Researcher: The target is a glycosyltransferase family 2 protein from Neisseria gonorrhoeae, possibly just one domain of it, and the binder is a nanobody.

Target: MQPLVSVLICAYNAEKYFAQSLSAVVNQTWRNLDILIVDDGSTDGTPAIARRFQEQDGRIRIISNPRNLGFIASLNIGLDELAKSGGGGYIARTDADDIASPGWIEKIVGEMEKDRSIIAMGAW

Starting nanobody: QVQLVESGGGLVQPRGSLRLSCAASGFTFPILFMSWYRQAPGKEREMVSTIRIKYGDTNYSDSVKGRFTISRDNAKNTVYLHMNSLKPEDTAVYYCNALSASEDPWGQGTQVTVSS

Computed backbone of the complex, before any changes:
């Protein structure tokens, strides 16, 4: 019924706000989500937060880089995984320290359906 | 203060039933998930069941699927674990957990013993 939306989150040493950021994604009004976290070799509590949420929410998948490779590398790793797994129609990206509004995904999908030339919208 | 109060444990015969309750209070952020975990003697604590409080969707470990049901009463901030067709291997201390954006407390645990 709802098209699948893949939410890509690249995280590095984000322990201060990451639980709040993930909470916002988990509780989006849009429920048909694939939540992909790329942890870029964090050295703080970030990976533990990601795993704790994954334990509770089966929509969450985690890729752990062996070390800090940088944002662009993490982004490409995440996009390659989404392309391989056949993630569906839409990709949304948010920062590991952003707190998305509850209707964020619903609004993005609504805008894309109005203008079919729009390929992707981020939370930037 | 954040508080989880469990009840409903006890001794039961094989193939019997029990209902566990867990009441939550004192949270400052909305609760995202409430879960039941269990720990048998000599084993690691394992997830049994979880429910997402906002939407009511549930998840179960393979070992309890079809036998256990988690449900919620949001007006009372309470979740229940209905356990049916109990087996001796279900004997454990059962713990309630609640996860919010900033809180991840555990209850004190309630003993469930299924006689062999």
């Amino acid at each position: 019924m709802q098209p699948l939306v893949s939410v890509l989150i690249c995280a590095y040493n984000a322990e201060k706000y990451f639980a709040q950021s993930l909470s916002a994604v988990v509780n989006q009004t849009w429920r048909n989500l694939d939540i992909l976290i790329v942890d870029d070799g964090s050295t703080d509590g970030t990976p533990a937060i990601a795993r704790r949420f994954q334990e509770q929410d089966g929509r969450i998948r985690i890729i752990s880089n062996p070390r800090n490779l940088g944002f662009i590398a993490s982004l490409n790793i995440g996009l390659d995984e989404l392309a391989k797994s056949g993630g569906g129609g839409y990709i949304a990206r948010t920062d590991a320290d952003d707190i998305a509004s509850p209707g964020w995904i619903e609004k993005i999908v609504g805008e894309m359906e109005k203008d079919r030339s729009i390929i992707a919208m981020g939370a930037w | 203060q954040v508080q989880l109060v469990e009840s409903g444990g006890g001794l039961v015969q094989p193939r019997g039933s029990l209902r566990l309750s867990c009441a939550a209070s004192g949270f400052t952020f909305p609760i995202l998930f409430m879960s039941w975990y269990r720990q048998a003697p000599g084993k690691e604590r394992e997830m049994v069941s979880t429910i997402r409080i906002k939407y009511g969707d549930t998840n179960y470990s393979d070992s309890v699927k079809g036998r256990f049901t988690i449900s919620r009463d949001n007006a009372k901030n309470t979740v229940y674990l209905h356990m049916n067709s109990l087996k001796p291997e279900d004997t454990a201390v059962y713990y309630c957990n609640a996860l919010s954006a900033s809180e991840d407390p555990w209850g004190q645990g309630t003993q469930v013993t299924v006689s062999s």

Where is the site?

Modeller: It spans target helix residues from Ala19 to Asn27 and Arg52 to Gln56, with loop residues including Gln28, Arg31 and Asp57. Numbering is sequential along each chain, rather than by an antibody scheme. The structures, and every verdict on whether binding rises, falls or holds, are computed rather than measured.

Researcher: Changes are always in the nanobody, and the parent is the best design so far. What does Phe33Tyr + Tyr55Phe do? CDR1's Phe33 rests on target Val26, Gln56 and Asp57; CDR2's Tyr55 lies against target Arg31 and hydrogen-bonds to the Gln28 backbone.

Modeller: This mutant is predicted to bind much more weakly, with no reliable pose. Losing Tyr55's hydroxyl may cost that hydrogen bond, though the changes aren't separated.

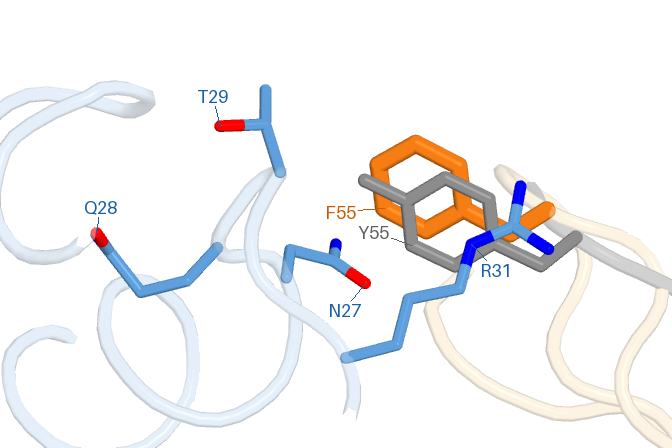
Tyr55Phe, old side chain gray and new orange, with target Asn27, Gln28 and Arg31 in blue. Throughout, dashed lines are the polar contacts of just the one model drawn; the text goes by what most predictions agree on, which may be fewer bonds.

Researcher: And Phe33Tyr + Arg52Asp? The binder's Arg52, in CDR2, hydrogen-bonds to the target's Val26 backbone, near the positive Arg31 and Arg59.

Modeller: Predicted binding is about the same, so the parent stays. Tyr33 hydrogen-bonds to target Asp57, and Asp52 forms a salt bridge with target Arg31. Lost contacts with target Val26, and between binder Lys54 and target Asn27, may offset those gains. Tyr33 is evidently tolerable, casting suspicion on Tyr55Phe earlier.

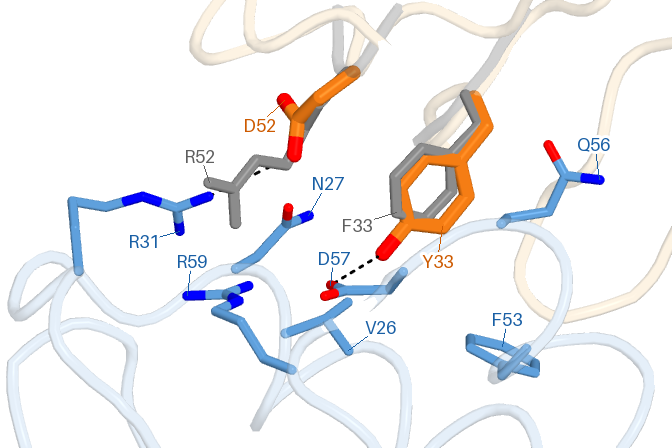
Phe33Tyr + Arg52Asp with target Val26, Arg31, Asp57 and Arg59.

Researcher: In CDR3, Ala101 touches target Gln20, and Asp104 makes a salt bridge with target Arg52. What about Ala101Asp + Asp104Gly?

Modeller: Much weaker binding is predicted, and the placement is uncertain. Glycine cannot keep the salt bridge, and the new aspartate may fit poorly beside target Gln20.

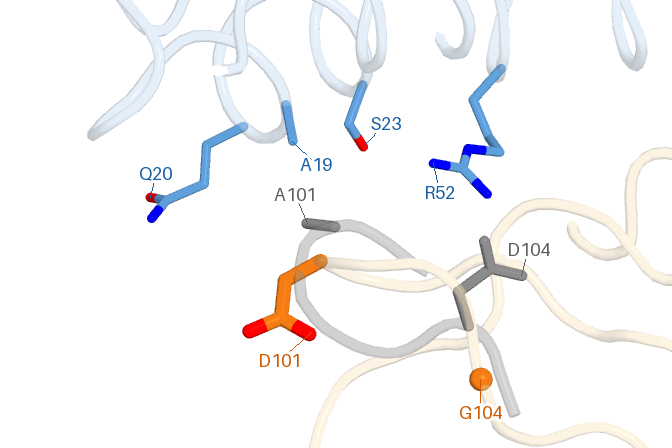
Ala101Asp + Asp104Gly with target Gln20 and Arg52.

Researcher: Tyr55Asn + Leu99Phe? Tyr55 contacts target Gln28 and Arg31, while CDR3's Leu99 sits against target Arg52, Phe53 and Gln56.

Modeller: The pair is predicted to bind far more weakly, without a dependable pose. Asparagine lacks tyrosine's reach and flat ring, which may matter; Phe99's share is unknown.

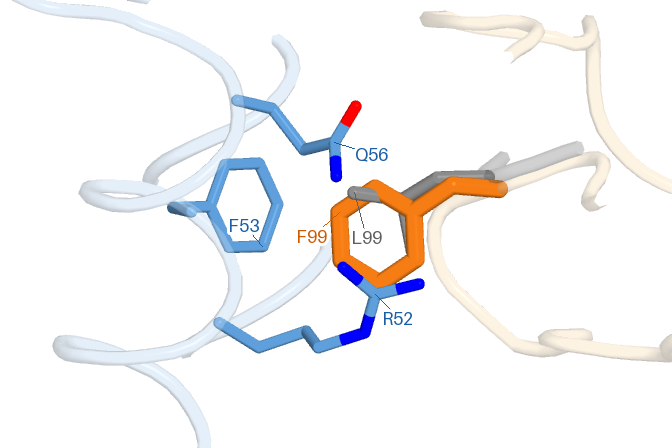
Leu99Phe with target Arg52, Phe53 and Gln56.

Researcher: Take Arg52Gln + Leu99Trp, at those same positions by target Val26 and Phe53.

Modeller: This one is predicted to bind more tightly and becomes the parent. Gln52 keeps the Val26 backbone bond and adds hydrogen bonds to target Asn27 and Arg31, while Trp99 retains leucine's partners. Binder Lys54 and Ala101 lose their contacts, and Tyr55 its Gln28 bond. Relief of charge repulsion plausibly helps, but neither change is isolated.

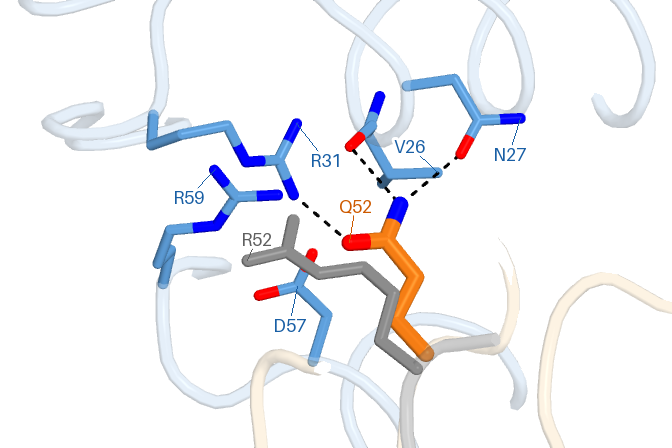
Arg52Gln with target Val26, Asn27, Arg31 and Arg59.

Researcher: How does Asp57Lys + Asn97Pro fare? The binder's Asp57, in CDR2, pairs with target Arg31, and CDR3's Asn97 hydrogen-bonds to target Arg52.

Modeller: It is predicted to bind much more weakly, and no trustworthy pose emerges. Lysine would turn attraction into repulsion, while proline removes a polar side chain and constrains the backbone.

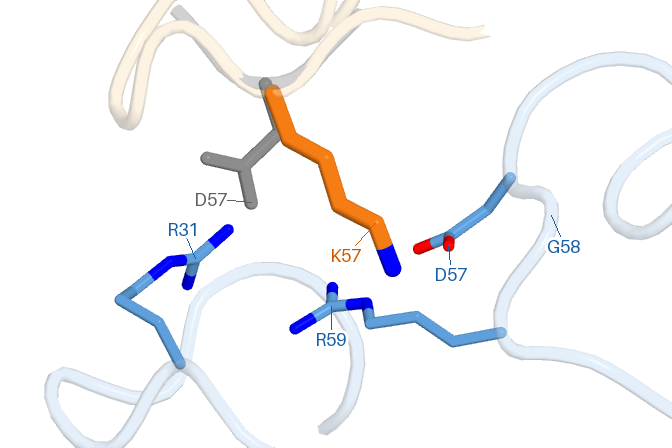
Asp57Lys overlaid on the parent's pose, with target Arg31 and Arg59.

Researcher: Tyr55Pro + Asp104Leu? In this parent Tyr55 bonds to the target's Asn27 backbone and lies against Asn27, Gln28 and Arg31; Asp104 still pairs with target Arg52.

Modeller: Predicted binding drops sharply, leaving the pose unresolved. Neither replacement has a polar side chain, so anchors in two loops probably go together.

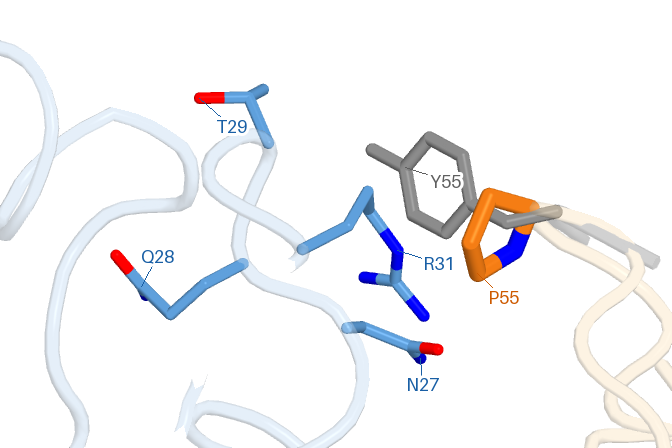
Tyr55Pro overlaid on the parent's pose, with target Asn27, Gln28 and Arg31.

Researcher: CDR1's Ser35 hydrogen-bonds to target Gln56. What if Ser35Arg accompanies Tyr55His, by target Asn27?

Modeller: The mutant is predicted to bind far more weakly and has no convincing placement. Arginine may crowd serine's space, and histidine may not reach as far as tyrosine.

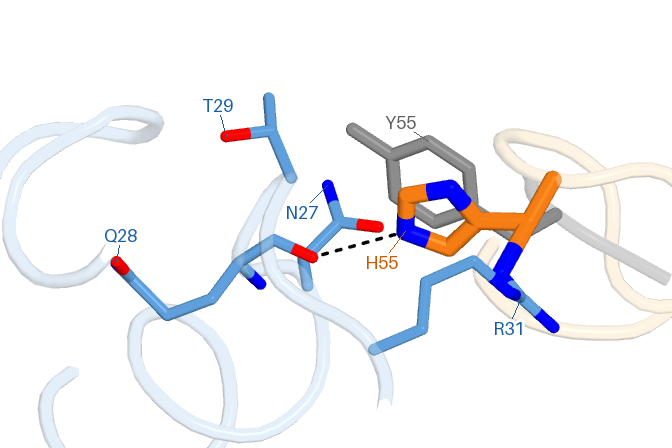
Tyr55His with target Asn27, Gln28 and Arg31.

Researcher: Consider Phe33Tyr + Trp99Leu. Both old residues touch target Phe53 and Gln56; Phe33 also meets target Val26 and Asp57, and Trp99 target Arg52.

Modeller: Tighter binding is predicted, making this the parent. Tyr33 hydrogen-bonds to target Asp57, Leu99 rests on target Arg52 and Phe53, and binder Lys54 and Ala101 regain their contacts. The added hydroxyl and smaller leucine may both help. With Leu99 restored, only Phe33Tyr + Arg52Gln carry forward.

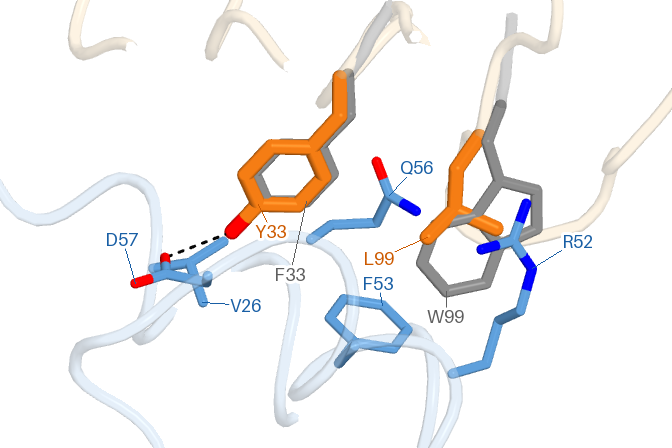
Phe33Tyr + Trp99Leu with target Val26, Arg52, Phe53 and Asp57.

Researcher: What of Asn97Tyr + Leu99Tyr? Both positions contact target Arg52, and Leu99 also Phe53.

Modeller: They are predicted to bind much more weakly, with no settled pose. Tryptophan fitted at 99, so bulk there is an insufficient explanation. Losing Asn97's bond, or crowding two rings together, could be responsible.

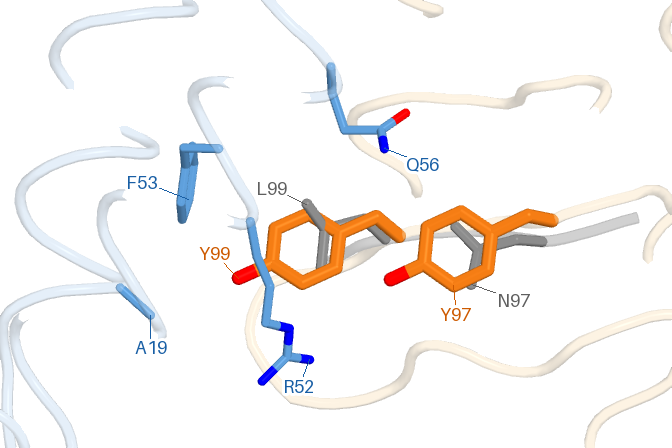
Asn97Tyr + Leu99Tyr with target Arg52, Phe53 and Gln56.

Researcher: And Tyr33Ala + Leu99Glu, where Tyr33 covers target Val26, Gln56 and Asp57, and Leu99 target Arg52 and Phe53?

Modeller: The prediction is far weaker binding and no clear placement. Alanine gives up the ring and its hydrogen bond, and glutamate probably suits target Phe53 poorly despite the nearby arginine.

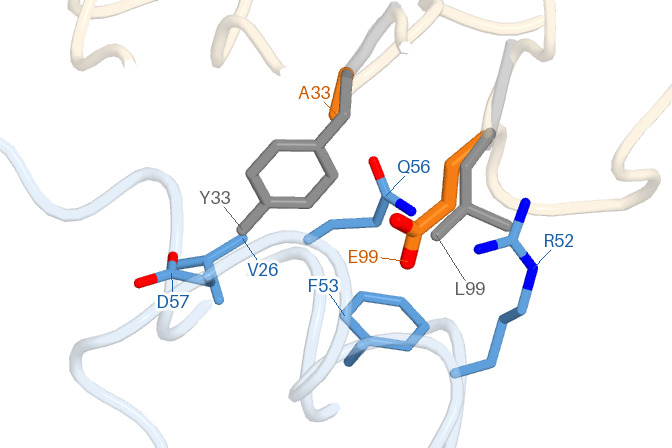
Tyr33Ala + Leu99Glu overlaid on the parent's pose, with target Val26, Arg52, Phe53 and Asp57.

Researcher: CDR1's Leu32 nestles against target Ser23 and Phe53, beside Tyr33 with its bond to target Asp57. What does Leu32Trp + Tyr33Lys give?

Modeller: A mutant predicted to bind much more weakly, its pose uncertain. Tryptophan may be too large here, and flexible lysine may not replace the ring's packing.

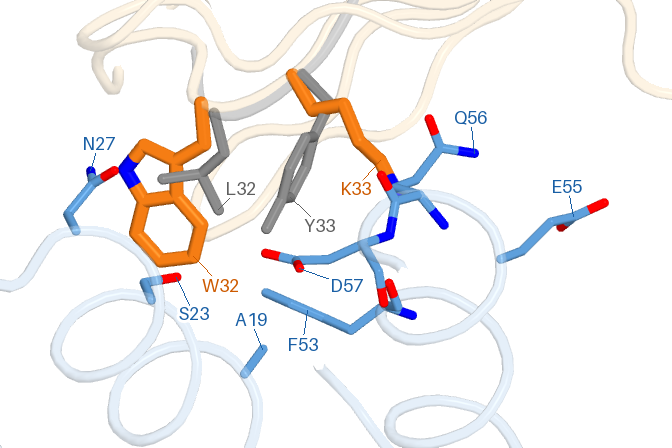
Leu32Trp + Tyr33Lys overlaid on the parent's pose, with target Ser23, Phe53 and Asp57.

Researcher: Leu99Pro + Asp104Asn? Both old residues lean on target Arg52, Asp104 through its salt bridge.

Modeller: Binding is predicted to weaken greatly, with no reliable pose. Proline could distort CDR3, and asparagine keeps aspartate's shape without its charge.

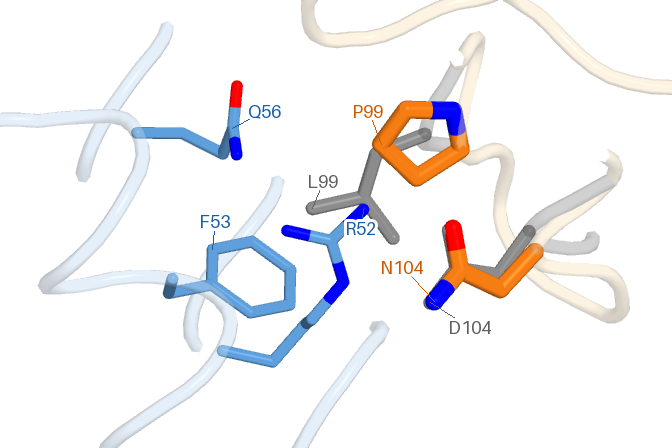
Leu99Pro + Asp104Asn overlaid on the parent's pose, with target Arg52 and Phe53.

Researcher: CDR2's Thr50 hydrogen-bonds to target Gln56, and Tyr55 to the target's Asn27 backbone. How about Thr50Leu + Tyr55Ile?

Modeller: This combination is predicted to bind far more weakly and cannot be placed with confidence. Both side chains lose their hydroxyls, probably forfeiting both bonds.

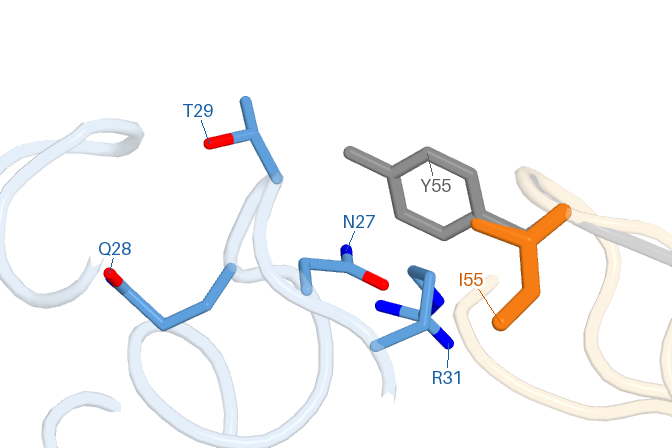
Tyr55Ile overlaid on the parent's pose, with target Asn27, Gln28 and Arg31.

Researcher: Then Lys54Leu + Asp57Trp? In CDR2, Lys54 touches target Asn27, and Asp57 pairs with target Arg31.

Modeller: It is predicted to bind more weakly. Leu54 still touches Asn27, but Trp57 finds no lasting contact, and binder Gln52 loses its bond to Arg31. Releasing that arginine is the likely cost.

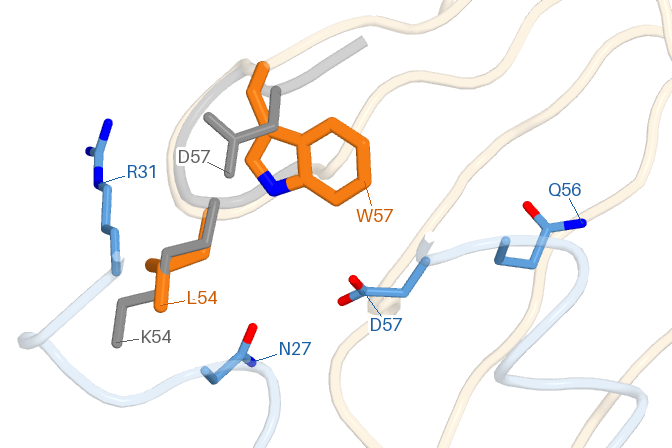
Lys54Leu + Asp57Trp with target Asn27 and Arg31.

Researcher: What happens with Gln52Asn + Asp57Glu? Gln52 hydrogen-bonds to the target's Val26 backbone, Asn27 and Arg31, and binder Asp57 pairs with that same arginine.

Modeller: The mutant is predicted to bind more tightly and takes over as parent. Glu57 keeps the salt bridge, Asn52 bonds only to target Asn27, and Tyr55 regains the target's Gln28 backbone. CDR2 may sit more comfortably, but the contacts don't fully explain the gain.

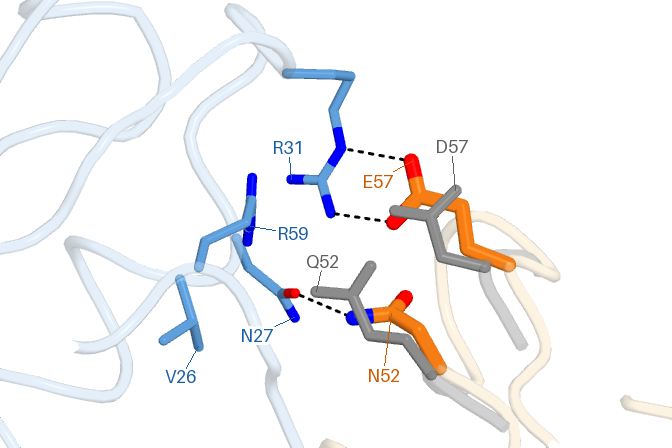
Gln52Asn + Asp57Glu with target Val26, Asn27 and Arg31.

Researcher: And Thr50Asp + Ala101Leu, where Thr50 bonds to target Gln56 and Ala101 touches target Gln20?

Modeller: Much weaker binding is predicted, in a different pose. Asp50 pairs with target Lys107, and Leu101 meets target Ile108 and Ile118. The added charge or bulk may be unsuited to the original site.

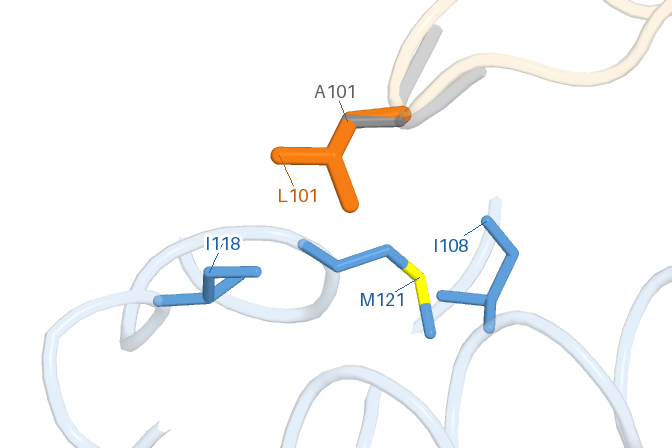
Ala101Leu with target Ile108 and Ile118, the parent overlaid on the mutant's pose.

Researcher: Which design is best overall?

Modeller: The one carrying Phe33Tyr + Arg52Asn + Asp57Glu relative to the start. It is predicted to bind much more tightly than the starting nanobody, with a confidently modelled interface.

Final nanobody: QVQLVESGGGLVQPRGSLRLSCAASGFTFPILYMSWYRQAPGKEREMVSTINIKYGETNYSDSVKGRFTISRDNAKNTVYLHMNSLKPEDTAVYYCNALSASEDPWGQGTQVTVSS

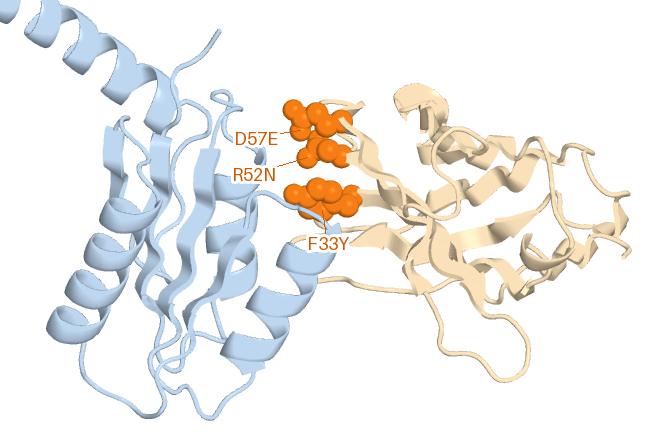
The final complex, target pale blue and binder pale orange, with changed side chains as orange spheres.

Researcher: So what does this target want from a binder?

Modeller: The predictions favor partners for its two arginines: an acid at binder position 57 for target Arg31, and binder Asp104 and Asn97 for target Arg52. Binder 52 does best as a neutral amide by target Asn27. Tyrosine suits position 33, packing and bonding at target Asp57, and position 55, along the target's Asn27 to Arg31 stretch. Binder Leu32 and Leu99 cover target Phe53, while Ser35, Thr50 and framework Tyr37 hydrogen-bond to target Gln56.

The predictions argue against positive charge facing target Arg31, removing either acid, losing the ring at 33, prolines in these loops, and replacing Tyr55, which fared badly in every mutant tried. Since changes came in pairs, each position's individual importance remains an inference.